The target surface this binder covers is a mixed one: a loop that offers an exposed aromatic ring beside an acidic residue, neighbouring strands, and helices carrying basic side chains. The target is a DUF3010 domain-containing protein from Bradyrhizobium, and the sequence used here may be one domain of it.

Target sequence: MKCCGVEITGSEVILVSVEKLADGSFKIIPSRSARIVLRDSSDQGSVRSFYGAISAFVKTHGVTDFAVRGRNTKGEFAGGAMTFKIEGLIQVVDGCSTVILHPTTIAASKRKHGFEVPKDAFKYQTNAFQAACCFMLK

The binder is a minibinder of 94 residues, largely helical.

Starting binder sequence: MSGLSEEERERLINGLEELMENLGYTLEDVEETDAQDIADDFFEEFEGAIKDQEDKEKKEEYKERFEEYKEVVEELLTEGGFKELLLEILRRIQ

The two are predicted to dock like this:
């Protein structure tokens, strides 16, 4: 079973393709194109290029499911407007199903199941990885 | 922490509460998680909020405010009391 975990911050999306192995452990599938930046959200060409890069990642990794770490819309630490635009672009990727997971849901799943971030993971991948694990254990 | 006005203290407490809510921390999470790891999560959230701010003036305002948060959190990590403060905040909102 595979899932692409997603974290969105600023104008950047972090994609982490995760495979659940037969023994129940989780493995990150390596990629060099997992951090994609929306260069200019007011320029249609930039938006199309960004969508194209996500679509290419989907093709390369055979992505069928996105698990997106959600963000609040209000408060001092609310997600920026750009992050919700990116979220919408992910939600419309052809051939993929997208679930938005609240951080409390992800945290509860981590406590319940005890999944650990692989030692070979980059720190910036942690949140996306945990979202994918949470999705695959529901 | 001793250098903060009552207004500054209240703003700090409110911000820490929001951070814990946004990150999904419960009482159990705070008790079981190393203090430095909690602080690192908060610092990442500070950086995320700065990146999310498109308005240059507001972005600089956030940078200044989050440097204040960082300073206090690092002081509490060094002197102790960070987890105790977080637990006190969480108990108030139960």

Every structure in these notes, and every verdict of better or worse, is computed; nothing here has been measured at the bench.

In the starting model, target Phe77 is the hub. Binder Leu19, Glu45, Phe46, Ala49, Phe66 and Tyr69 all pack against it. Binder Glu18 also packs there, and its side chain hydrogen-bonds to the backbone of target Glu76 and Phe77. Around this hub, binder Asn22 hydrogen-bonds to target Asn72, binder Arg65 pairs with target Glu76, binder Asp29 pairs with target Arg111, binder Glu44 pairs with target Lys123, and the side chain of binder Asp52 hydrogen-bonds to the backbone of target Gly10 and Gly80. This design is the first incumbent.

## Mutant 1: p.Glu21Phe and p.Leu23Phe

Both mutations lie on helix 1. Together they are predicted to impair binding, and the incumbent stays. Beforehand, binder Glu21 only grazes target His102 and Thr104, and binder Leu23 only grazes target Arg69 and Pro103. The model cannot place the mutant reliably, so its new contacts are unreadable. Two bulky rings may be too large for this edge, though neither mutation is tested alone.

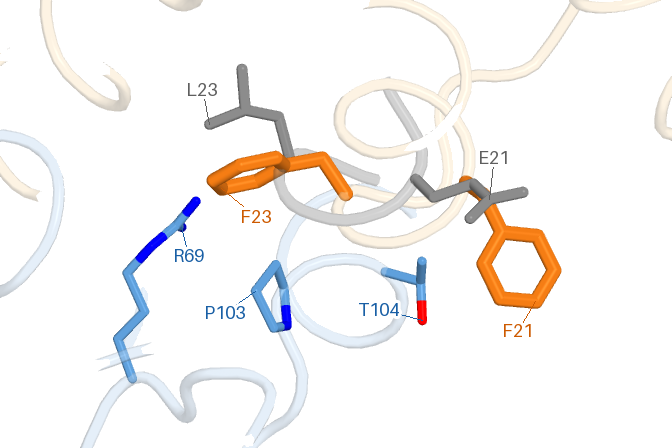
Close-up of p.Leu23Phe and p.Glu21Phe laid onto the earlier design's pose, near target Arg69, Pro103 and Thr104, with old side chains gray, new ones orange and target residues blue. In every panel, a dashed line is a polar contact in that particular model; the text goes by what most predictions agree on, which may be fewer bonds.

## Mutant 2: p.Asn14Asp

This helix 1 mutation leaves the modelled interface essentially unchanged, and the incumbent stays. Neither binder Asn14 nor its replacement Asp14 holds a steady contact with the target. An added negative charge probably matters little where there is no partner to meet it.

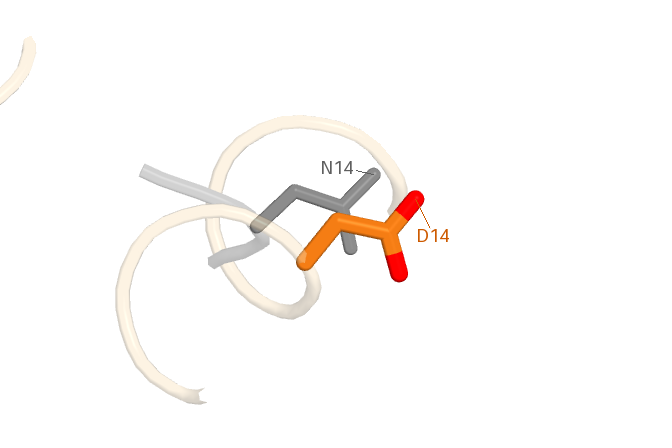
Close-up of p.Asn14Asp, with no target residue close enough to be drawn.

## Mutant 3: p.Asp40Glu

On helix 3, this mutation is neither favored nor disfavored by the calculation, so the incumbent stays. Binder Asp40 only brushes target Lys123, whereas the longer Glu40 forms a salt bridge with it. The extra reach plausibly explains the new pairing, but the pairing brings no predicted gain.

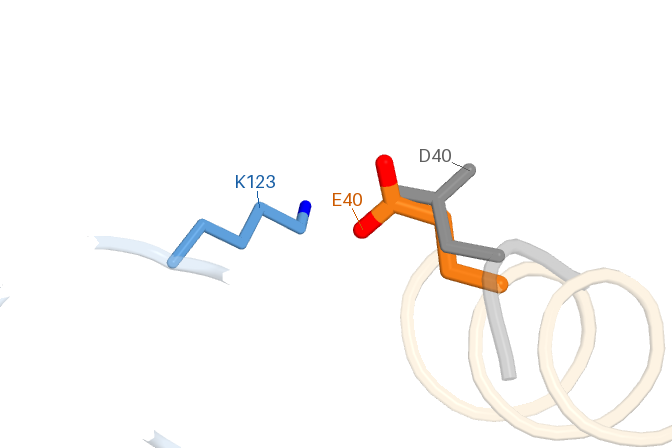
Close-up of p.Asp40Glu beside target Lys123.

## Mutant 4: p.Phe46Tyr and p.Gly48Ile

With both helix 3 mutations in place, the modelled interface improves, and this mutant becomes the incumbent. Binder Phe46 packs on target Phe77; Tyr46 keeps that packing, adds target Glu76 to it and hydrogen-bonds to Glu76. Binder Gly48 hardly meets target Thr9, while Ile48 packs against it. Nearby, binder Lys51 gains a hydrogen bond to target Thr9 but sits close to the like charge of target Arg35. A likely reason is that the pair adds a polar group beside an acid and bulk beside Thr9; the separate shares are unknown.

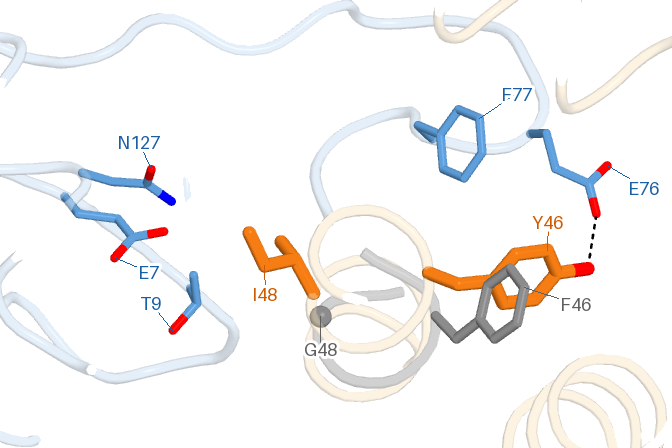
Close-up of p.Phe46Tyr and p.Gly48Ile, with target Glu7, Thr9, Glu76, Phe77 and Asn127.

## Mutant 5: p.Leu19Tyr and p.Arg65Ser

The calculation strongly disfavors this pair, from helices 1 and 4, and the incumbent stays. Binder Leu19 lightly touches target Phe77, and binder Arg65 holds a salt bridge with target Glu76. The mutant has no dependable placement. Serine carries no charge to offer Glu76, which may contribute, but the tyrosine could equally be at fault.

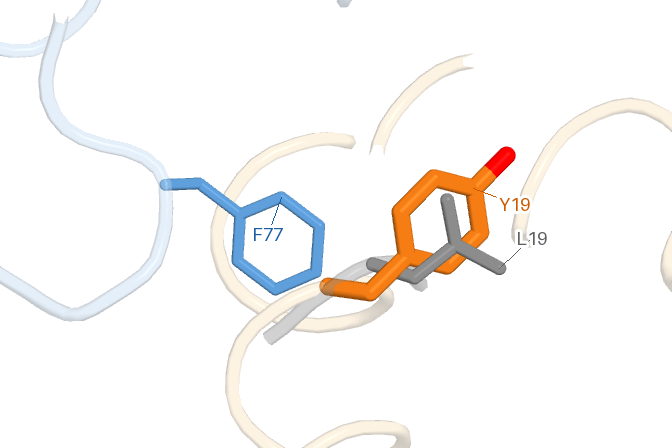
Close-up of p.Leu19Tyr near target Phe77.

## Mutant 6: p.Gly15Arg, p.Glu44Ser and p.Glu68Ile

This triple mutant is predicted to improve binding and becomes the incumbent, carrying all three mutations forward. On helix 1, binder Gly15 just reaches target Phe77; Arg15 packs on target Glu76 and Phe77 and forms a salt bridge with Glu76. Binder position 44, on helix 3, merely grazes target Asn127 before and after, and position 68, on helix 4, has no steady contact either way. Binder Arg65 loses its own salt bridge with Glu76. The clearest candidate for the gain is a positive charge newly placed beside an acid, but the triple does not isolate it.

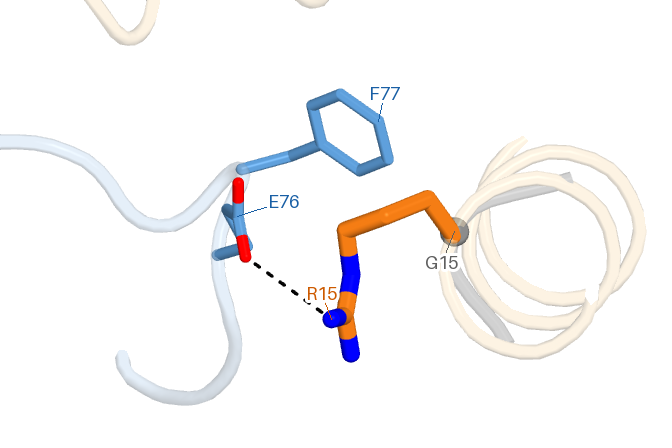
Close-up of p.Gly15Arg beside target Glu76 and Phe77.

## Mutant 7: p.Arg15Tyr, p.Glu21Gln, p.Ile48Tyr and p.Tyr62His

Four mutations together greatly impair predicted binding, and the incumbent stays. Before the change, binder Arg15 pairs with target Glu76 and packs on it and on target Phe77, Glu21 skims target Thr104, Ile48 packs on target Thr9, and Tyr62, on helix 4, packs on Glu76. Afterwards none of the four can be placed with assurance. Tyrosine cannot replace the positive charge of Arg15, a plausible part of the loss, but blame cannot be divided.

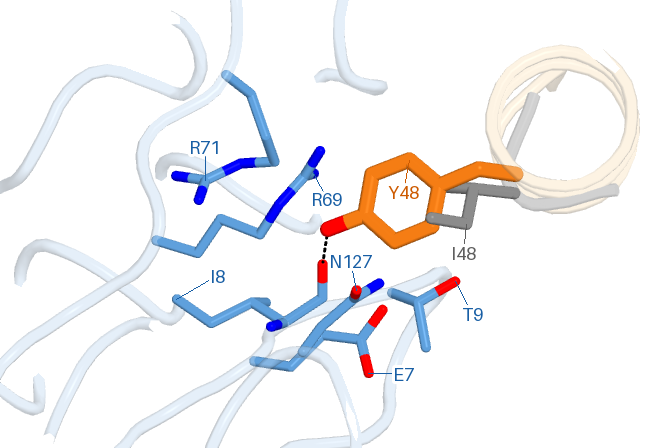
Close-up of p.Ile48Tyr, with target Glu7, Ile8, Thr9, Arg69, Arg71 and Asn127.

## Mutant 8: p.Glu21Asn and p.Asn22Glu

These neighbouring helix 1 mutations are predicted to destabilize the complex severely, and the incumbent stays. Position 21 goes on skimming target Thr104. Binder Asn22 hydrogen-bonds to target Asn72 and shares a backbone-to-backbone hydrogen bond with Thr104. Glu22 loses the bond to Asn72 but packs on Asn72 and Phe77, and its backbone bonding to Thr104 persists. The listed contacts do not account for so large a fall; a negative charge set against an aromatic ring may be part of it.

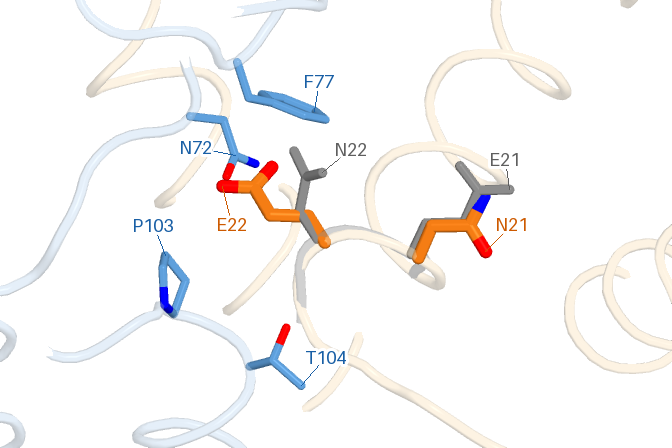
Close-up of p.Asn22Glu and p.Glu21Asn, with target Asn72, Phe77, Pro103 and Thr104.

## Mutant 9: p.Glu18Ala, p.Glu45Pro and p.Ala49Trp

The modelled interface deteriorates sharply with this triple, and the incumbent stays. Binder Glu18 packs on target Gly75, Glu76 and Phe77, and its side chain hydrogen-bonds to the backbone of the latter two. On helix 3, binder Glu45 pairs with target Arg69 and packs on Phe77, as does the small Ala49. No trustworthy pose emerges for the mutant. Alanine has no polar group with which to keep the bonds of Glu18, one likely cost among three inseparable changes.

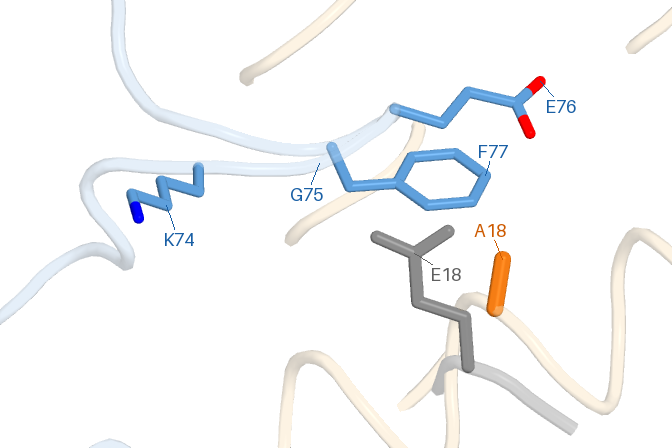
Close-up of p.Glu18Ala, with target Lys74, Gly75, Glu76 and Phe77.

## Mutant 10: p.Asn22Leu

A single helix 1 mutation, and the calculation favors it by a large margin; Leu22 enters the incumbent. Binder Asn22 gives up its hydrogen bond to target Asn72. In exchange, Leu22 packs on target Phe77 and Pro103 while its backbone still bonds to target Thr104. Elsewhere, binder Glu18 loses some of its hold on Gly75 and on the backbone of Phe77, and binder Ala49 no longer packs on Phe77. The inference is that a greasy side chain suits a spot between an aromatic ring and a proline better than a polar one.

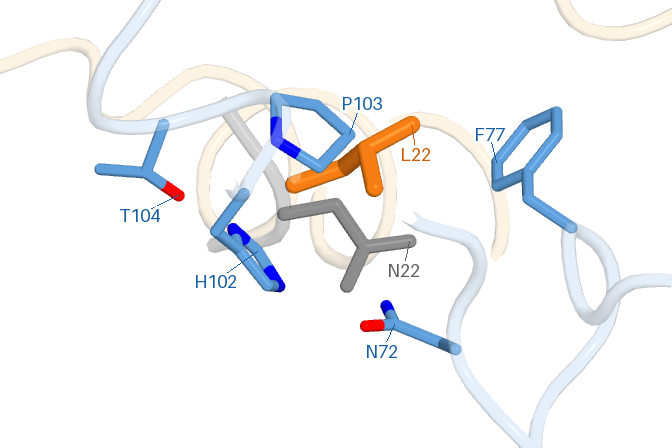
Close-up of p.Asn22Leu, with target Asn72, Phe77, His102, Pro103 and Thr104.

## Mutant 11: p.Ile48Gln

Swapping this helix 3 residue is predicted to impair binding, so the incumbent stays. Binder Ile48 packs on target Thr9; Gln48 gives that up for a hydrogen bond to target Glu7. Binder Ala49 regains packing on target Phe77, but two salt bridges vanish, binder Arg15 with target Glu76 and binder Asp52 with target Arg71. Replacing a nonpolar side chain with a polar one probably costs more here than the new bond returns.

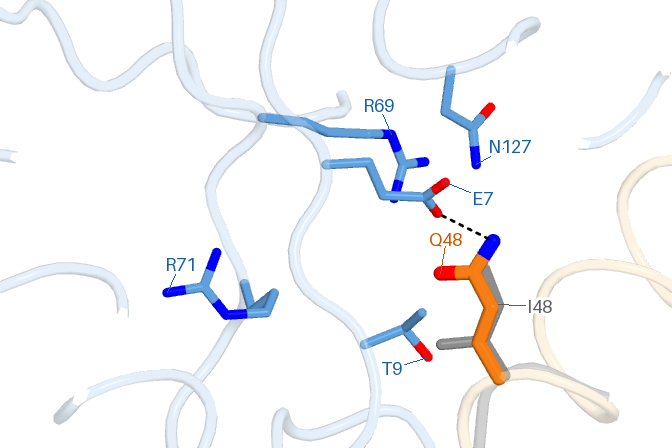
Close-up of p.Ile48Gln, with target Glu7, Thr9, Arg69, Arg71 and Asn127.

## Mutant 12: p.Tyr46His

Also on helix 3, this mutation makes the modelled interface worse, and the incumbent stays. Binder Tyr46 packs on target Phe77, whereas His46 scarcely meets it. Some packing appears elsewhere: binder Arg15 on Phe77, Glu18 on target Gly75 and Leu23 on target Pro103. None of it rescues the prediction. Histidine's smaller, more polar ring is presumably a poorer cover for Phe77.

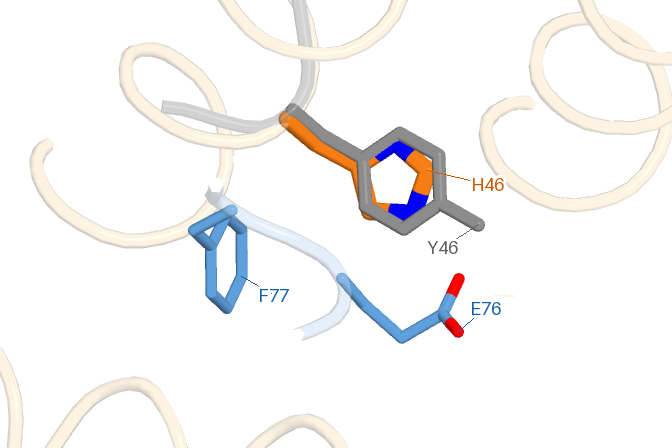
Close-up of p.Tyr46His beside target Glu76 and Phe77.

## Mutant 13: p.Gly24Ala

In the loop after helix 1, this mutation is predicted to destabilize the complex strongly, and the incumbent stays. Ala24 keeps the backbone hydrogen bond that binder Gly24 makes to target Arg111, and even packs on target Thr104. Binder Glu54 gains a side-chain bond to the backbone of target Met82, while Asp52 loses its salt bridge with target Arg71 and Tyr62 its hydrogen bond to target Glu76. These contacts do not fully explain the size of the drop; perhaps there is no room here for even a methyl group.

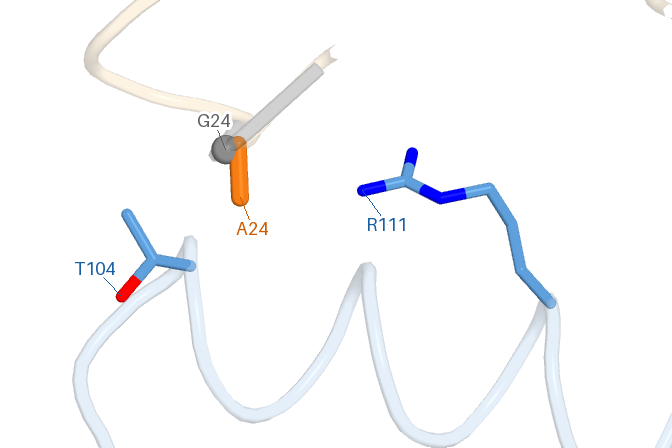
Close-up of p.Gly24Ala, with target Thr104 and Arg111.

## Mutant 14: p.Glu18Gln

This helix 1 mutation leaves predicted binding about level, and the incumbent stays. Gln18 keeps the side-chain hydrogen bond to the backbone of target Glu76 and the packing on target Phe77, and adds packing on Glu76. Contacts elsewhere shift both ways: binder Leu19 and Ala49 gain packing on Phe77, Tyr46 loses it, and Asp52 loses its pairing with target Arg71. Glutamine is similar in size and still polar, which probably explains why it can stand in.

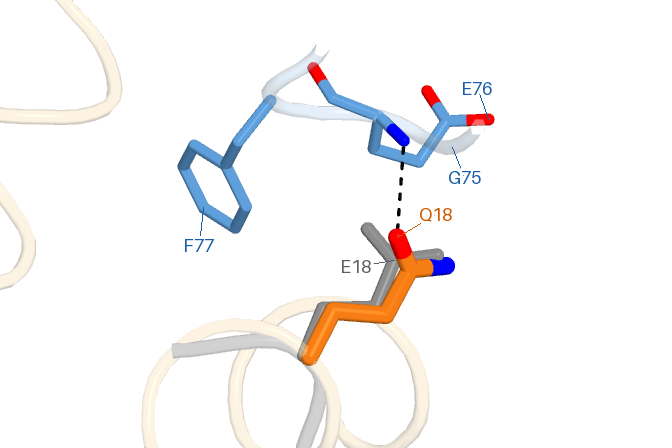
Close-up of p.Glu18Gln, with target Gly75, Glu76 and Phe77.

## Mutant 15: p.Leu12Phe and p.Gln36Glu

The calculation sees no real difference with this pair, on helices 1 and 3, and the incumbent stays. Neither position has a steady target contact before or after. Small shifts appear at a distance, including new packing of binder Leu19 and Ala49 on target Phe77 and the loss of binder Asp52's salt bridge with target Arg71. Changes this far from the target probably have little to act on.

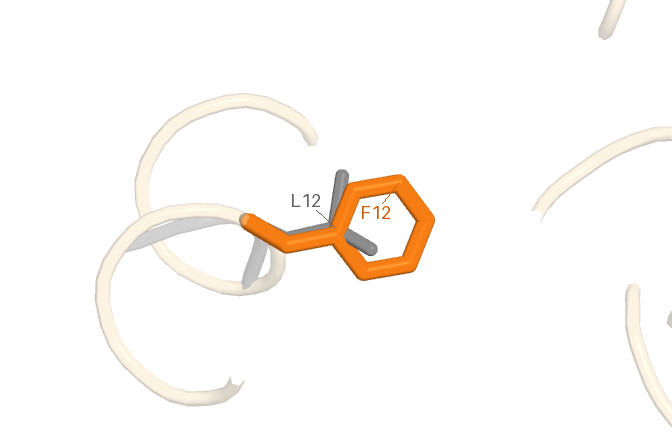
Close-up of p.Leu12Phe, with no target residue close enough to be drawn.

## Mutant 16: p.Glu21Lys, p.Asp37Glu, p.Glu45Thr and p.Lys56Pro

This quadruple mutant is predicted to stabilize the complex, and all four mutations join the incumbent. Binder Asp37, on helix 3, has no steady contact, but Glu37 forms a salt bridge with target Lys110. Thr45 drops the pairing with target Arg69 yet still packs on target Phe77. Position 21 still only skims target Thr104, and position 56 touches nothing. Binder Glu18 recovers its fuller grip on Gly75 and Phe77, while Leu22 loses packing on Phe77 and Asp52 its pairing with Arg71. Glutamate's longer reach to a lysine may help, but no single mutation can be credited.

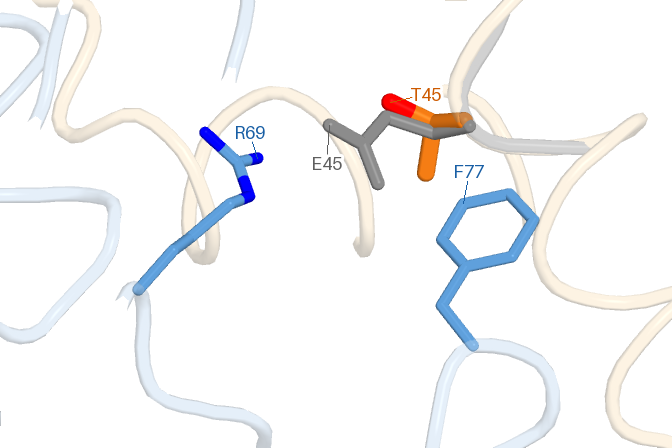
Close-up of p.Glu45Thr, with target Arg69 and Phe77.

## Mutant 17: p.Glu18Met, p.Leu23Tyr and p.Asp29Gly

Predicted binding suffers badly with this triple, and the incumbent stays. Met18 still packs on target Glu76 and Phe77 but loses the hydrogen bonds to their backbone. Tyr23 gains a hydrogen bond to target Arg69 and keeps its packing on target Ala107, but the backbone bonds from binder positions 23 and 24 to target Arg111 disappear. Gly29 also abandons the salt bridge that Asp29 makes with Arg111. Losing that negative charge beside an arginine is a probable cost, though the three effects remain entangled.

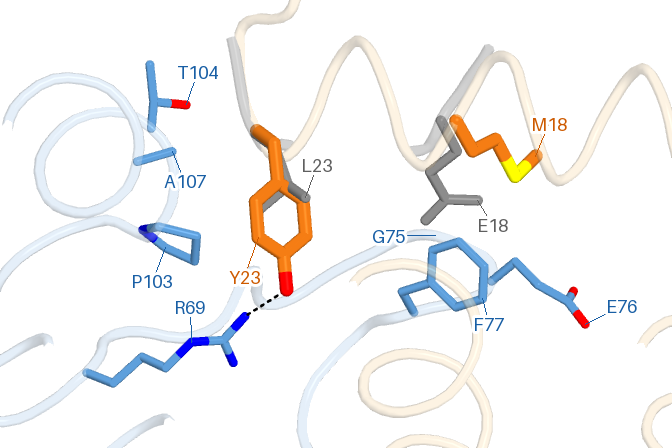
Close-up of p.Glu18Met and p.Leu23Tyr, with target Arg69, Gly75, Glu76, Phe77, Pro103, Thr104 and Ala107.

## Mutant 18: p.Arg15Asn, p.Glu18Asp and p.Gly24His

The modelled interface deteriorates heavily once more, and the incumbent stays. It has binder Arg15 paired with target Glu76, Glu18 bonded to the backbone of Glu76 and Phe77, and the backbone of Gly24 bonded to target Arg111. The mutant yields no reliable placement for any of the three replacements. Asparagine lacks arginine's charge and aspartate is shorter than glutamate, so weaker contacts are plausible, but the shares cannot be separated.

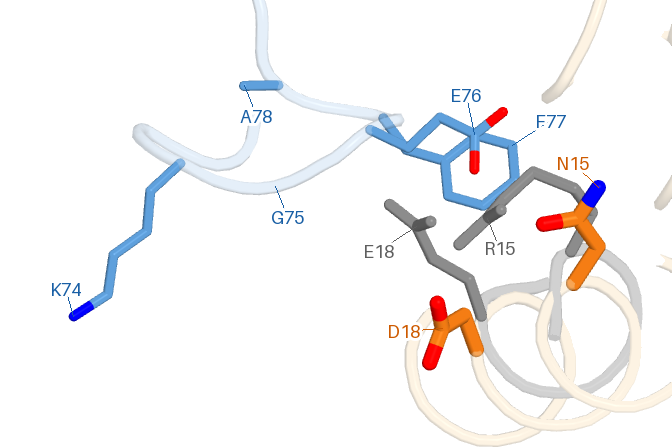
Close-up of p.Glu18Asp and p.Arg15Asn, with target Lys74, Gly75, Glu76, Phe77 and Ala78.

## The overall best

The mutant carrying p.Glu21Lys, p.Asp37Glu, p.Glu45Thr and p.Lys56Pro on top of the earlier accepted mutations is the best of the series, and it is predicted to bind far better than the starting design.

Final binder sequence: MSGLSEEERERLINRLEELMKLLGYTLEDVEETDAQEIADDFFSTYEIAIKDQEDPEKKEEYKERFEIYKEVVEELLTEGGFKELLLEILRRIQ

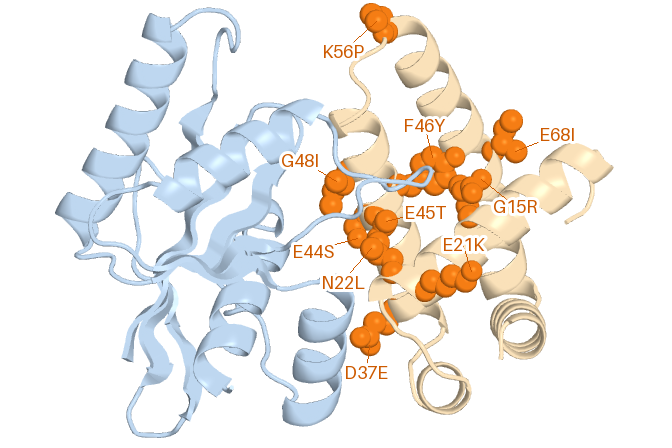
The whole final complex, target pale blue and binder pale orange, with the side chains that differ from the start as orange spheres.

## What this target wants from a binder

The predictions favor a binder that covers target Phe77 and answers the charges around it. Binder position 22 gives the clearest lesson: leucine alone brings a large predicted gain over asparagine, while glutamate appears only in a losing pair. Position 46 favors tyrosine over histidine, and position 48 favors isoleucine over glutamine.

At position 18, glutamate and glutamine come out level, both able to hydrogen-bond to the loop backbone; alanine, methionine and aspartate occur only in losing combinations. Arginine at 15 suits the acidic Glu76, and Asp29 and Glu37 suit the basic Arg111 and Lys110, but the evidence for these comes from grouped mutations. A new salt bridge is no guarantee, as p.Asp40Glu shows. Asp52, never mutated, bonds to the backbone of target Gly10 and Gly80 in the final model.

The predictions advise against adding even a methyl group at Gly24. They also give reason for caution with aromatic rings at position 23, although both attempts there came with other mutations.